# Mutating a nanobody against a staphylococcal DUF1798 protein

The target is a DUF1798 domain-containing protein from Staphylococcus.

Target sequence: MTERPFQQLLADISEVESRYIAAREGQQYDFNNDIVPFVGQIDAHLTQTEQATQQFIAQRERIETLLKTLSVSCHDARTSKKQFYDQLKTIKHDIMTIMQ

Starting nanobody, numbered sequentially along the chain: EVQLVESGGGLVQPGGSLRLSCAASGRTSWIFAMAWFRQAPGQEREFVAGISLRDGKTLYADSVRGRFTNSRDNSKNTLYLQMNSLRAEDTAVYYCAAGFPLYSADLPDASKYQYWGQGTLVTVSS

The two are predicted to dock like this:
């Protein structure tokens, strides 16, 4: 039961990565039509994880902090590739820790 | 959702000073930057000063550099603009903005701010 919101975050991470790859290949994103709705979706999914468990506080806080940043920075080709993938790897590790 | 409330505007003589405040409340964890913009009658809105909340770096429009100072009270979630040596051309409605600029080069881009205050009028007149 508690794993479904975290499975949703794994899907969100895949979308974050897809948007970043597209941005580096020249995709332009509109702030109001593309970025704001995506950020809203991520915010809703993060809220669902808070309702699913009271455990793993440190991992959940790190997931929230990094995913909020990545949900915006993935739309910008200037975002460092190394920093982006290091942060993405950290989030994936934290999610897998919670779900095991 | 974030609310921004500006205060501190008023009438001041040339050469005088004012201090503007912008108090942020609500879901402030989504704010990466805060900035001041201003709009004089018949003019387009222009960037005045901004601060990145991630690293504390500030940026100023050339027209206000050396006269205006941005500062932030982290404990009160409040942005301040100290305006010294005021001139008639500083007359405008001043808006506080908060939002998503992740890099200091983006601080002047009004289109990257999701949240805006109602504005506070500054009039510089003898």
């Amino acid at each position: 039961m508690t794993e479904r919101p975290f499975q949703q975050l794994l899907a969100d991470i895949s979308e974050v990565e897809s948007r970043y790859i597209a941005a580096r290949e020249g995709q332009q994103y509109d702030f109001n039509n593309d970025i704001v709705p995506f950020v809203g979706q991520i915010d809703a999914h993060l809220t669902q994880t808070e309702q699913a468990t009271q455990q793993f506080i440190a991992q959940r806080e790190r997931i929230e902090t990094l995913l909020k940043t990545l949900s915006v920075s993935c739309h910008d080709a200037r975002t460092s590739k190394k920093q982006f993938y290091d942060q993405l790897k950290t989030i994936k590790h934290d999610i897998m820790t919670i779900m095991q | 959702e974030v609310q921004l409330v500006e205060s501190g505007g008023g009438l001041v003589q040339p050469g005088g000073s004012l201090r503007l405040s912008c108090a942020a409340s609500g879901r402030t964890s989504w704010i990466f930057a805060m900035a001041w913009f201003r709009q004089a009658p018949g003019q387009e809105r222009e960037f005045v000063a901004g601060i990145s909340l991630r690293d504390g770096k500030t940026l100023y429009a050339d027209s206000v550099r050396g006269r205006f100072t941005n500062s932030r009270d982290n404990s009160k979630n409040t942005l301040y603009l100290q305006m010294n040596s005021l001139r008639a051309e500083d007359t405008a409605v001043y808006y506080c903005a908060a939002g998503f600029p992740l890099y200091s080069a983006d601080l002047p881009d009004a289109s990257k701010y999701q949240y805006w205050g109602q504005g506070t009028l500054v009039t510089v007149s003898s």

Every structure and outcome here is a prediction, and none rests on a binding measurement.

## Trial 1: R54Q/S111M

With R54Q/S111M, the predicted effect is neutral, so the starting design remains the incumbent. In the binder's CDR2, R54 only grazes target T69 and Q83, and glutamine still grazes T69. In CDR3, position 111 just brushes target F31 as either serine or methionine. Such marginal contacts probably leave little to lose.

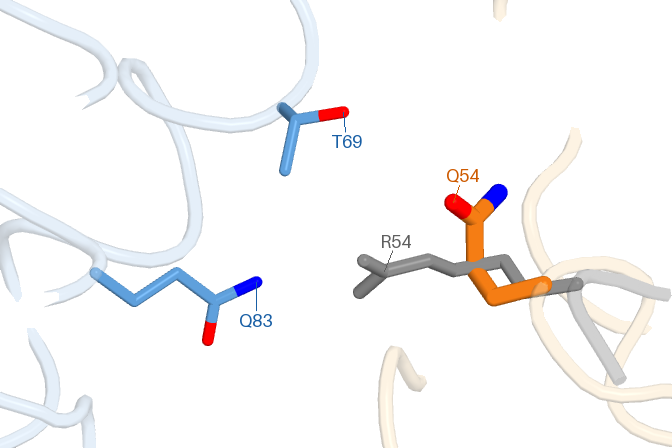
R54Q beside target T69 and Q83, with the old side chain in gray, the new one in orange and target residues in blue. The close-ups each come from a single predicted structure, whose polar contacts are dashed; the text goes by what most predictions agree on, which may be fewer bonds.

## Trial 2: Y103R/D106S

Y103R/D106S makes the nanobody less likely to bind, by the model. In the incumbent's CDR3, Y103 hydrogen-bonds to target T79, while D106 sits near target D76 and forms a salt bridge with target R78. The variant has no reliable pose. Removing R78's acidic partner while adding a positive charge nearby may be the trouble.

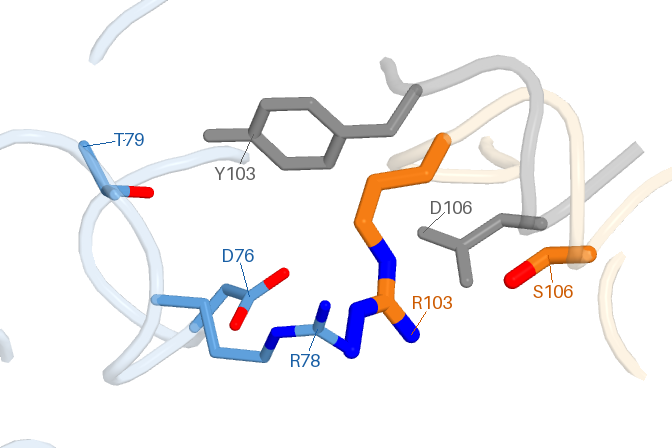
Y103R/D106S with target D76, R78 and T79.

## Trial 3: F100L/Y103F

The predicted effect of F100L/Y103F is positive, and this variant becomes the incumbent. In CDR3, leucine 100 keeps phenylalanine's contacts with target F31 and V72 but loses V39. Without its hydroxyl, residue 103 trades the hydrogen bond to target T79 for packing against D76 and R78. Binder F32 also gains target V72. The extra packing may help, though neither mutation can be credited alone.

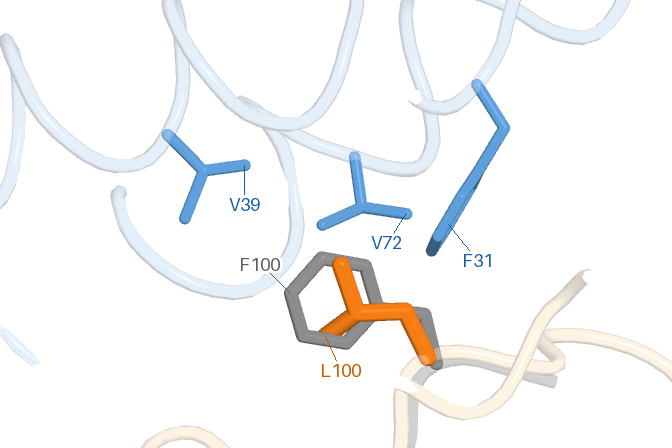
F100L among target F31, V39 and V72.

## Trial 4: L100S/Q114R

L100S/Q114R is expected to give a much weaker binder. In the incumbent, L100 rests against target F31 and V72, and Q114, also in CDR3, against F31 and V36. The model cannot place the variant with confidence. A small polar serine and a charged arginine plausibly make poor partners for this greasy patch.

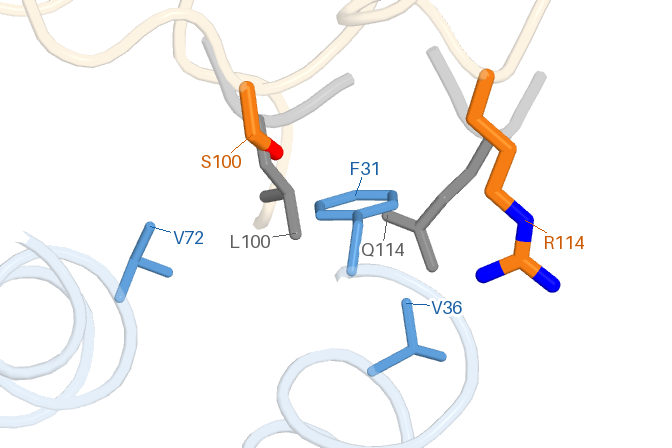
L100S/Q114R with target F31, V36 and V72.

## Trial 5: L100H/F103V

For L100H/F103V, the predicted effect is strongly negative, and no dependable pose emerges. Histidine brings polar nitrogens to the spot where L100 meets target F31 and V72. Valine may be too short to reach target D76 and R78 as F103 does. Either change could be responsible.

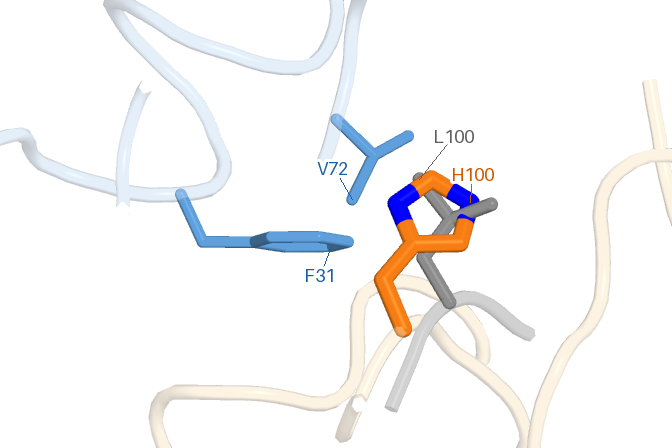
L100H next to target F31 and V72.

## Trial 6: L102G/F103Y

The L102G/F103Y variant is far less likely to bind, by the model, and its position on the target is uncertain. Glycine removes the side chain that lay against target V72 and S73, and may loosen CDR3. Tyrosine restores a hydroxyl to the ring that packed against target D76 and R78. Since the starting design docked with Y103, glycine is the likelier culprit, though it is not tested alone.

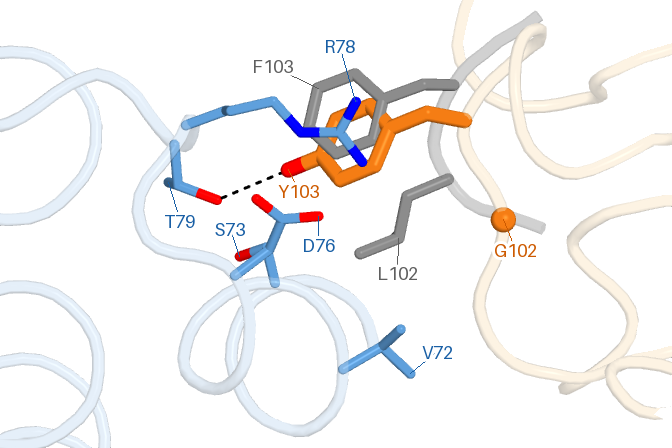
L102G/F103Y with target V72, S73, D76, R78 and T79.

## Trial 7: F32L

F32L alone has a negative predicted effect. In the incumbent's CDR1, F32 lies against target K68 and V72, while the leucine variant yields no trustworthy pose. With the loop as it stands, the smaller side chain may not replace the ring's packing.

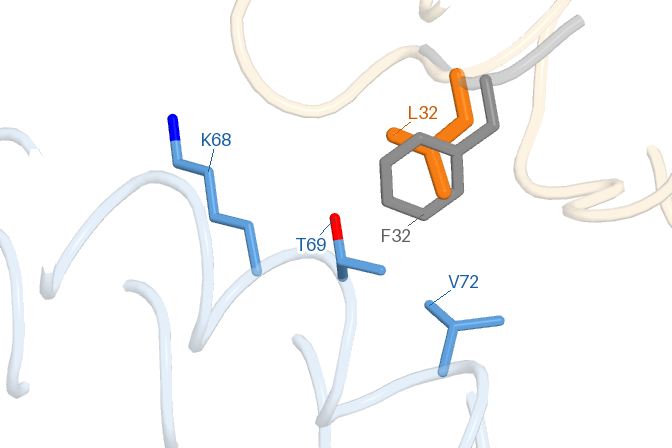
F32L near target K68, T69 and V72.

## Trial 8: F32L/D106K

With F32L/D106K, the nanobody is expected to be a far weaker binder, again without a reliable pose. Besides losing the ring that contacts target K68 and V72, it puts a positive lysine where D106 paired with target R78. The drop exceeds that for F32L alone, suggesting that the charge reversal carries its own cost.

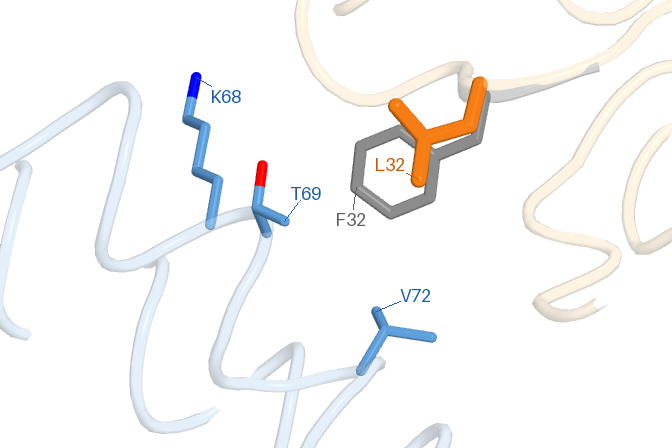
F32L with target K68, T69 and V72, the variant laid onto the earlier design's pose.

## Trial 9: F103E/Q114W

The predicted effect of F103E/Q114W is sharply negative, and the model settles on no clear placement. Glutamate could in principle pair with target R78, but it gives up F103's ring and brings an acid near target D76. Tryptophan may be too bulky where Q114 fits against target F31 and V36.

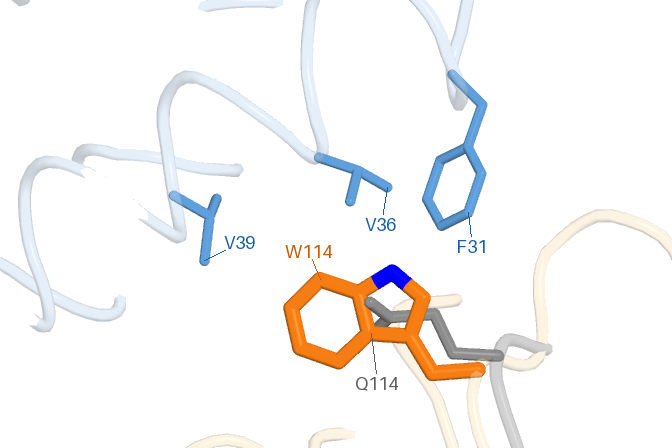
Q114W beside target F31, V36 and V39.

## Trial 10: S29P

S29P leaves the nanobody much less likely to bind, by the model, with no convincing pose. In CDR1, S29 hydrogen-bonds to target K68. Proline has no hydroxyl for that bond and restricts the backbone, which may not suit the loop with its current neighbors.

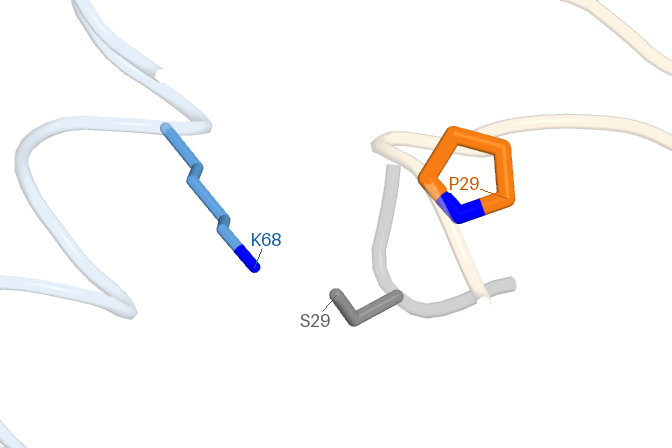
S29P near target K68, the variant laid onto the earlier design's pose.

## Trial 11: F103R/D106N

F103R/D106N is expected to produce a much weaker binder, and its docking is unresolved. Arginine replaces the ring lying against target D76 and R78, while asparagine keeps roughly the shape of D106 without its charge. As in trial 2, target R78 loses its salt-bridge partner and may face repulsion.

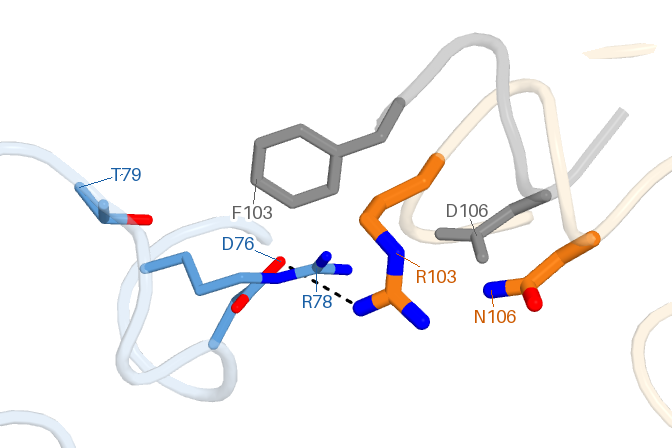
F103R/D106N with target D76, R78 and T79.

## Trial 12: L102W/D106R

L102W/D106R has a strongly negative predicted effect, and the model finds no pose it trusts. Tryptophan may crowd target V72 and S73, where L102 fits. Arginine at 106 swaps an attraction to target R78 for a likely repulsion. Their separate costs are unknown.

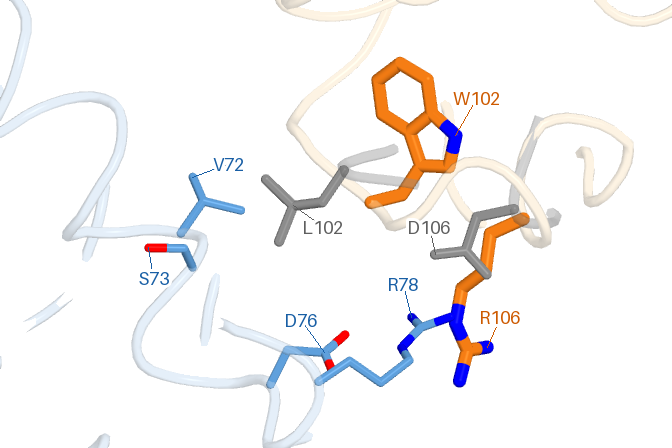
L102W/D106R with target V72, S73, D76 and R78, the variant laid onto the earlier design's pose.

## Trial 13: S29A/K112R

By the model, S29A/K112R is less likely to bind than the incumbent. Alanine loses serine's hydrogen bond to target K68 and now only skims it, and binder W30 loses contact with target I42. In CDR3, arginine 112 gains packing against target F31 but, like lysine, sits near the positive target R78. That gain apparently does not offset the losses in CDR1.

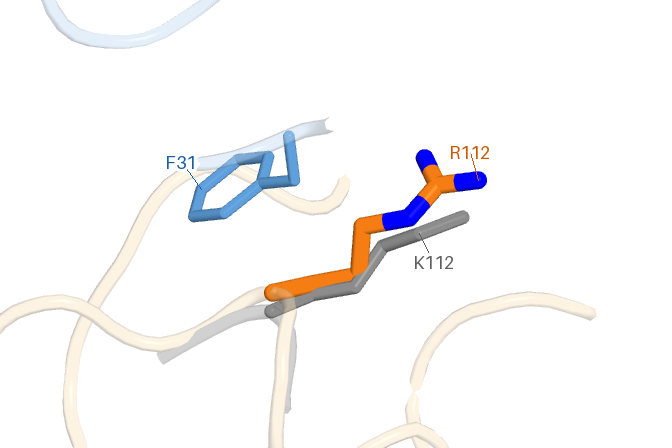
K112R next to target F31.

## Trial 14: S29P/W30I

S29P/W30I is expected to be a stronger binder and takes over as the incumbent. Proline gives up the hydrogen bond to target K68 and just brushes target D43. Isoleucine keeps W30's packing against target V39, D43 and K68, but loses the I42 contact and the hydrogen bond to D43.

These losses do not explain the improvement. Because S29P alone fared badly, W30I evidently makes the difference here, perhaps because a smaller side chain fits the stiffened loop better. Whether it needs the proline is untested.

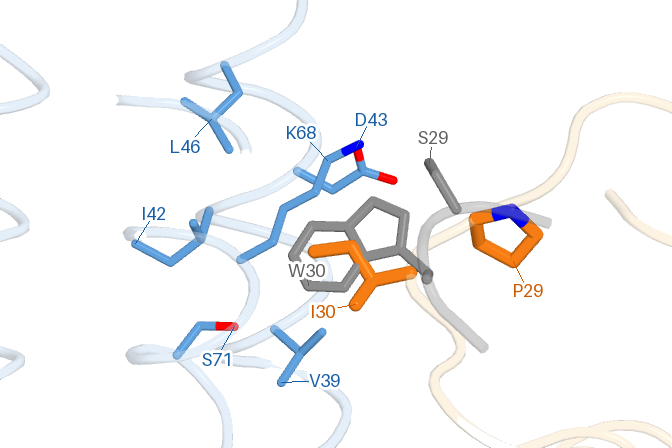
S29P/W30I with target V39, I42, D43, L46, K68 and S71.

## Trial 15: F32L

On this incumbent, F32L has a strongly positive predicted effect and is carried forward. F32 contacted target K68, T69 and V72, whereas leucine keeps only V72. Elsewhere, the backbone of binder I30 gains a hydrogen bond to target D43, and binder R54 packs against target T69. Binder L102 also picks up target D76 as F103 lets go of it.

The same mutation hurt in trial 7, and only positions 29 and 30 have changed since. With P29 and I30 in place, the smaller residue may let the loops settle more snugly.

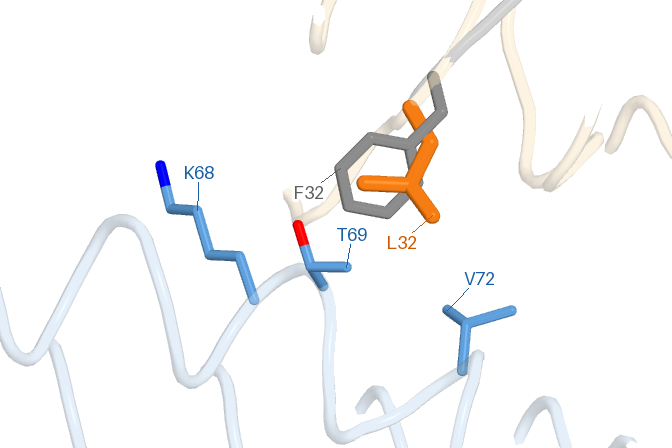
F32L with target K68, T69 and V72.

## Trial 16: L102F/D106T

The nanobody carrying L102F/D106T is expected to be a far weaker binder. Where L102 packed against target S73 and D76, phenylalanine contacts T69 and S73. Threonine 106 loses the salt bridge to target R78 and makes no stable contact. Binder F103 regains target D76, but R54 loses its packing on target T69. The missing salt bridge and the bulkier ring may both contribute.

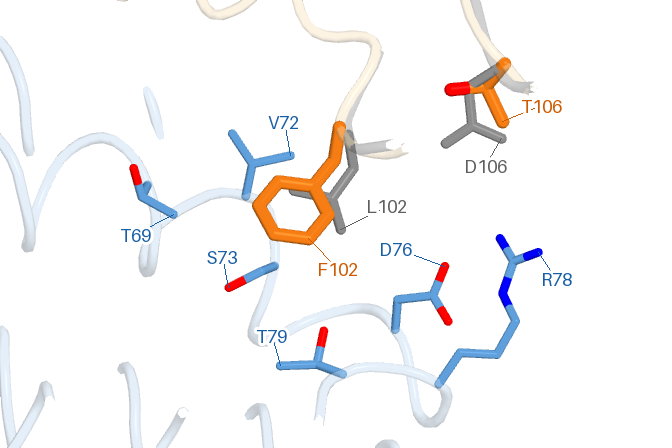
L102F/D106T with target T69, V72, S73, D76, R78 and T79.

## What this target wants from a binder

The best design comes from trial 15 and carries S29P/W30I/F32L/F100L/Y103F. By the model, it is far more likely to bind than the starting nanobody, and its interface is confidently predicted.

Final sequence: EVQLVESGGGLVQPGGSLRLSCAASGRTPIILAMAWFRQAPGQEREFVAGISLRDGKTLYADSVRGRFTNSRDNSKNTLYLQMNSLRAEDTAVYYCAAGLPLFSADLPDASKYQYWGQGTLVTVSS

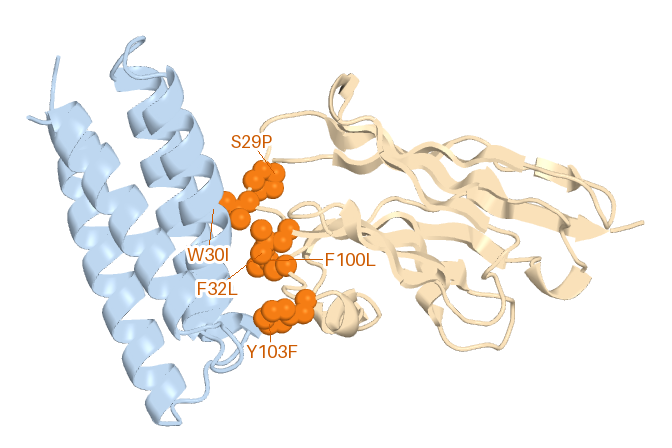
The final complex, with the target in pale blue, the binder in pale orange and side chains that differ from the start as orange spheres.

The predictions favor medium-sized hydrophobic side chains against the target's helices. In the final model, binder I30 covers target V39, I42, D43 and K68, L32 meets V72, and L100 spans F31, V39 and V72. Binder L102 lies against target S73 and D76, and F103 sets its ring against R78. The longer polar side chains of binder R54, K112 and Q114 add packing against target T69, F31 and V36.

Two salt bridges complete the interface. Binder R27, which was never varied, pairs with target D43, and binder D106 pairs with target R78. The predictions favor keeping that aspartate, since every variant replacing it fared worse, though always alongside another mutation.

With the same caveat, they disfavor polar residues at binder position 100, glycine or large rings at 102, small or charged residues at 103, and arginine or tryptophan at 114. In CDR1, they favor P29, I30 and L32 as a set: the proline and the leucine each hurt when introduced alone beside W30.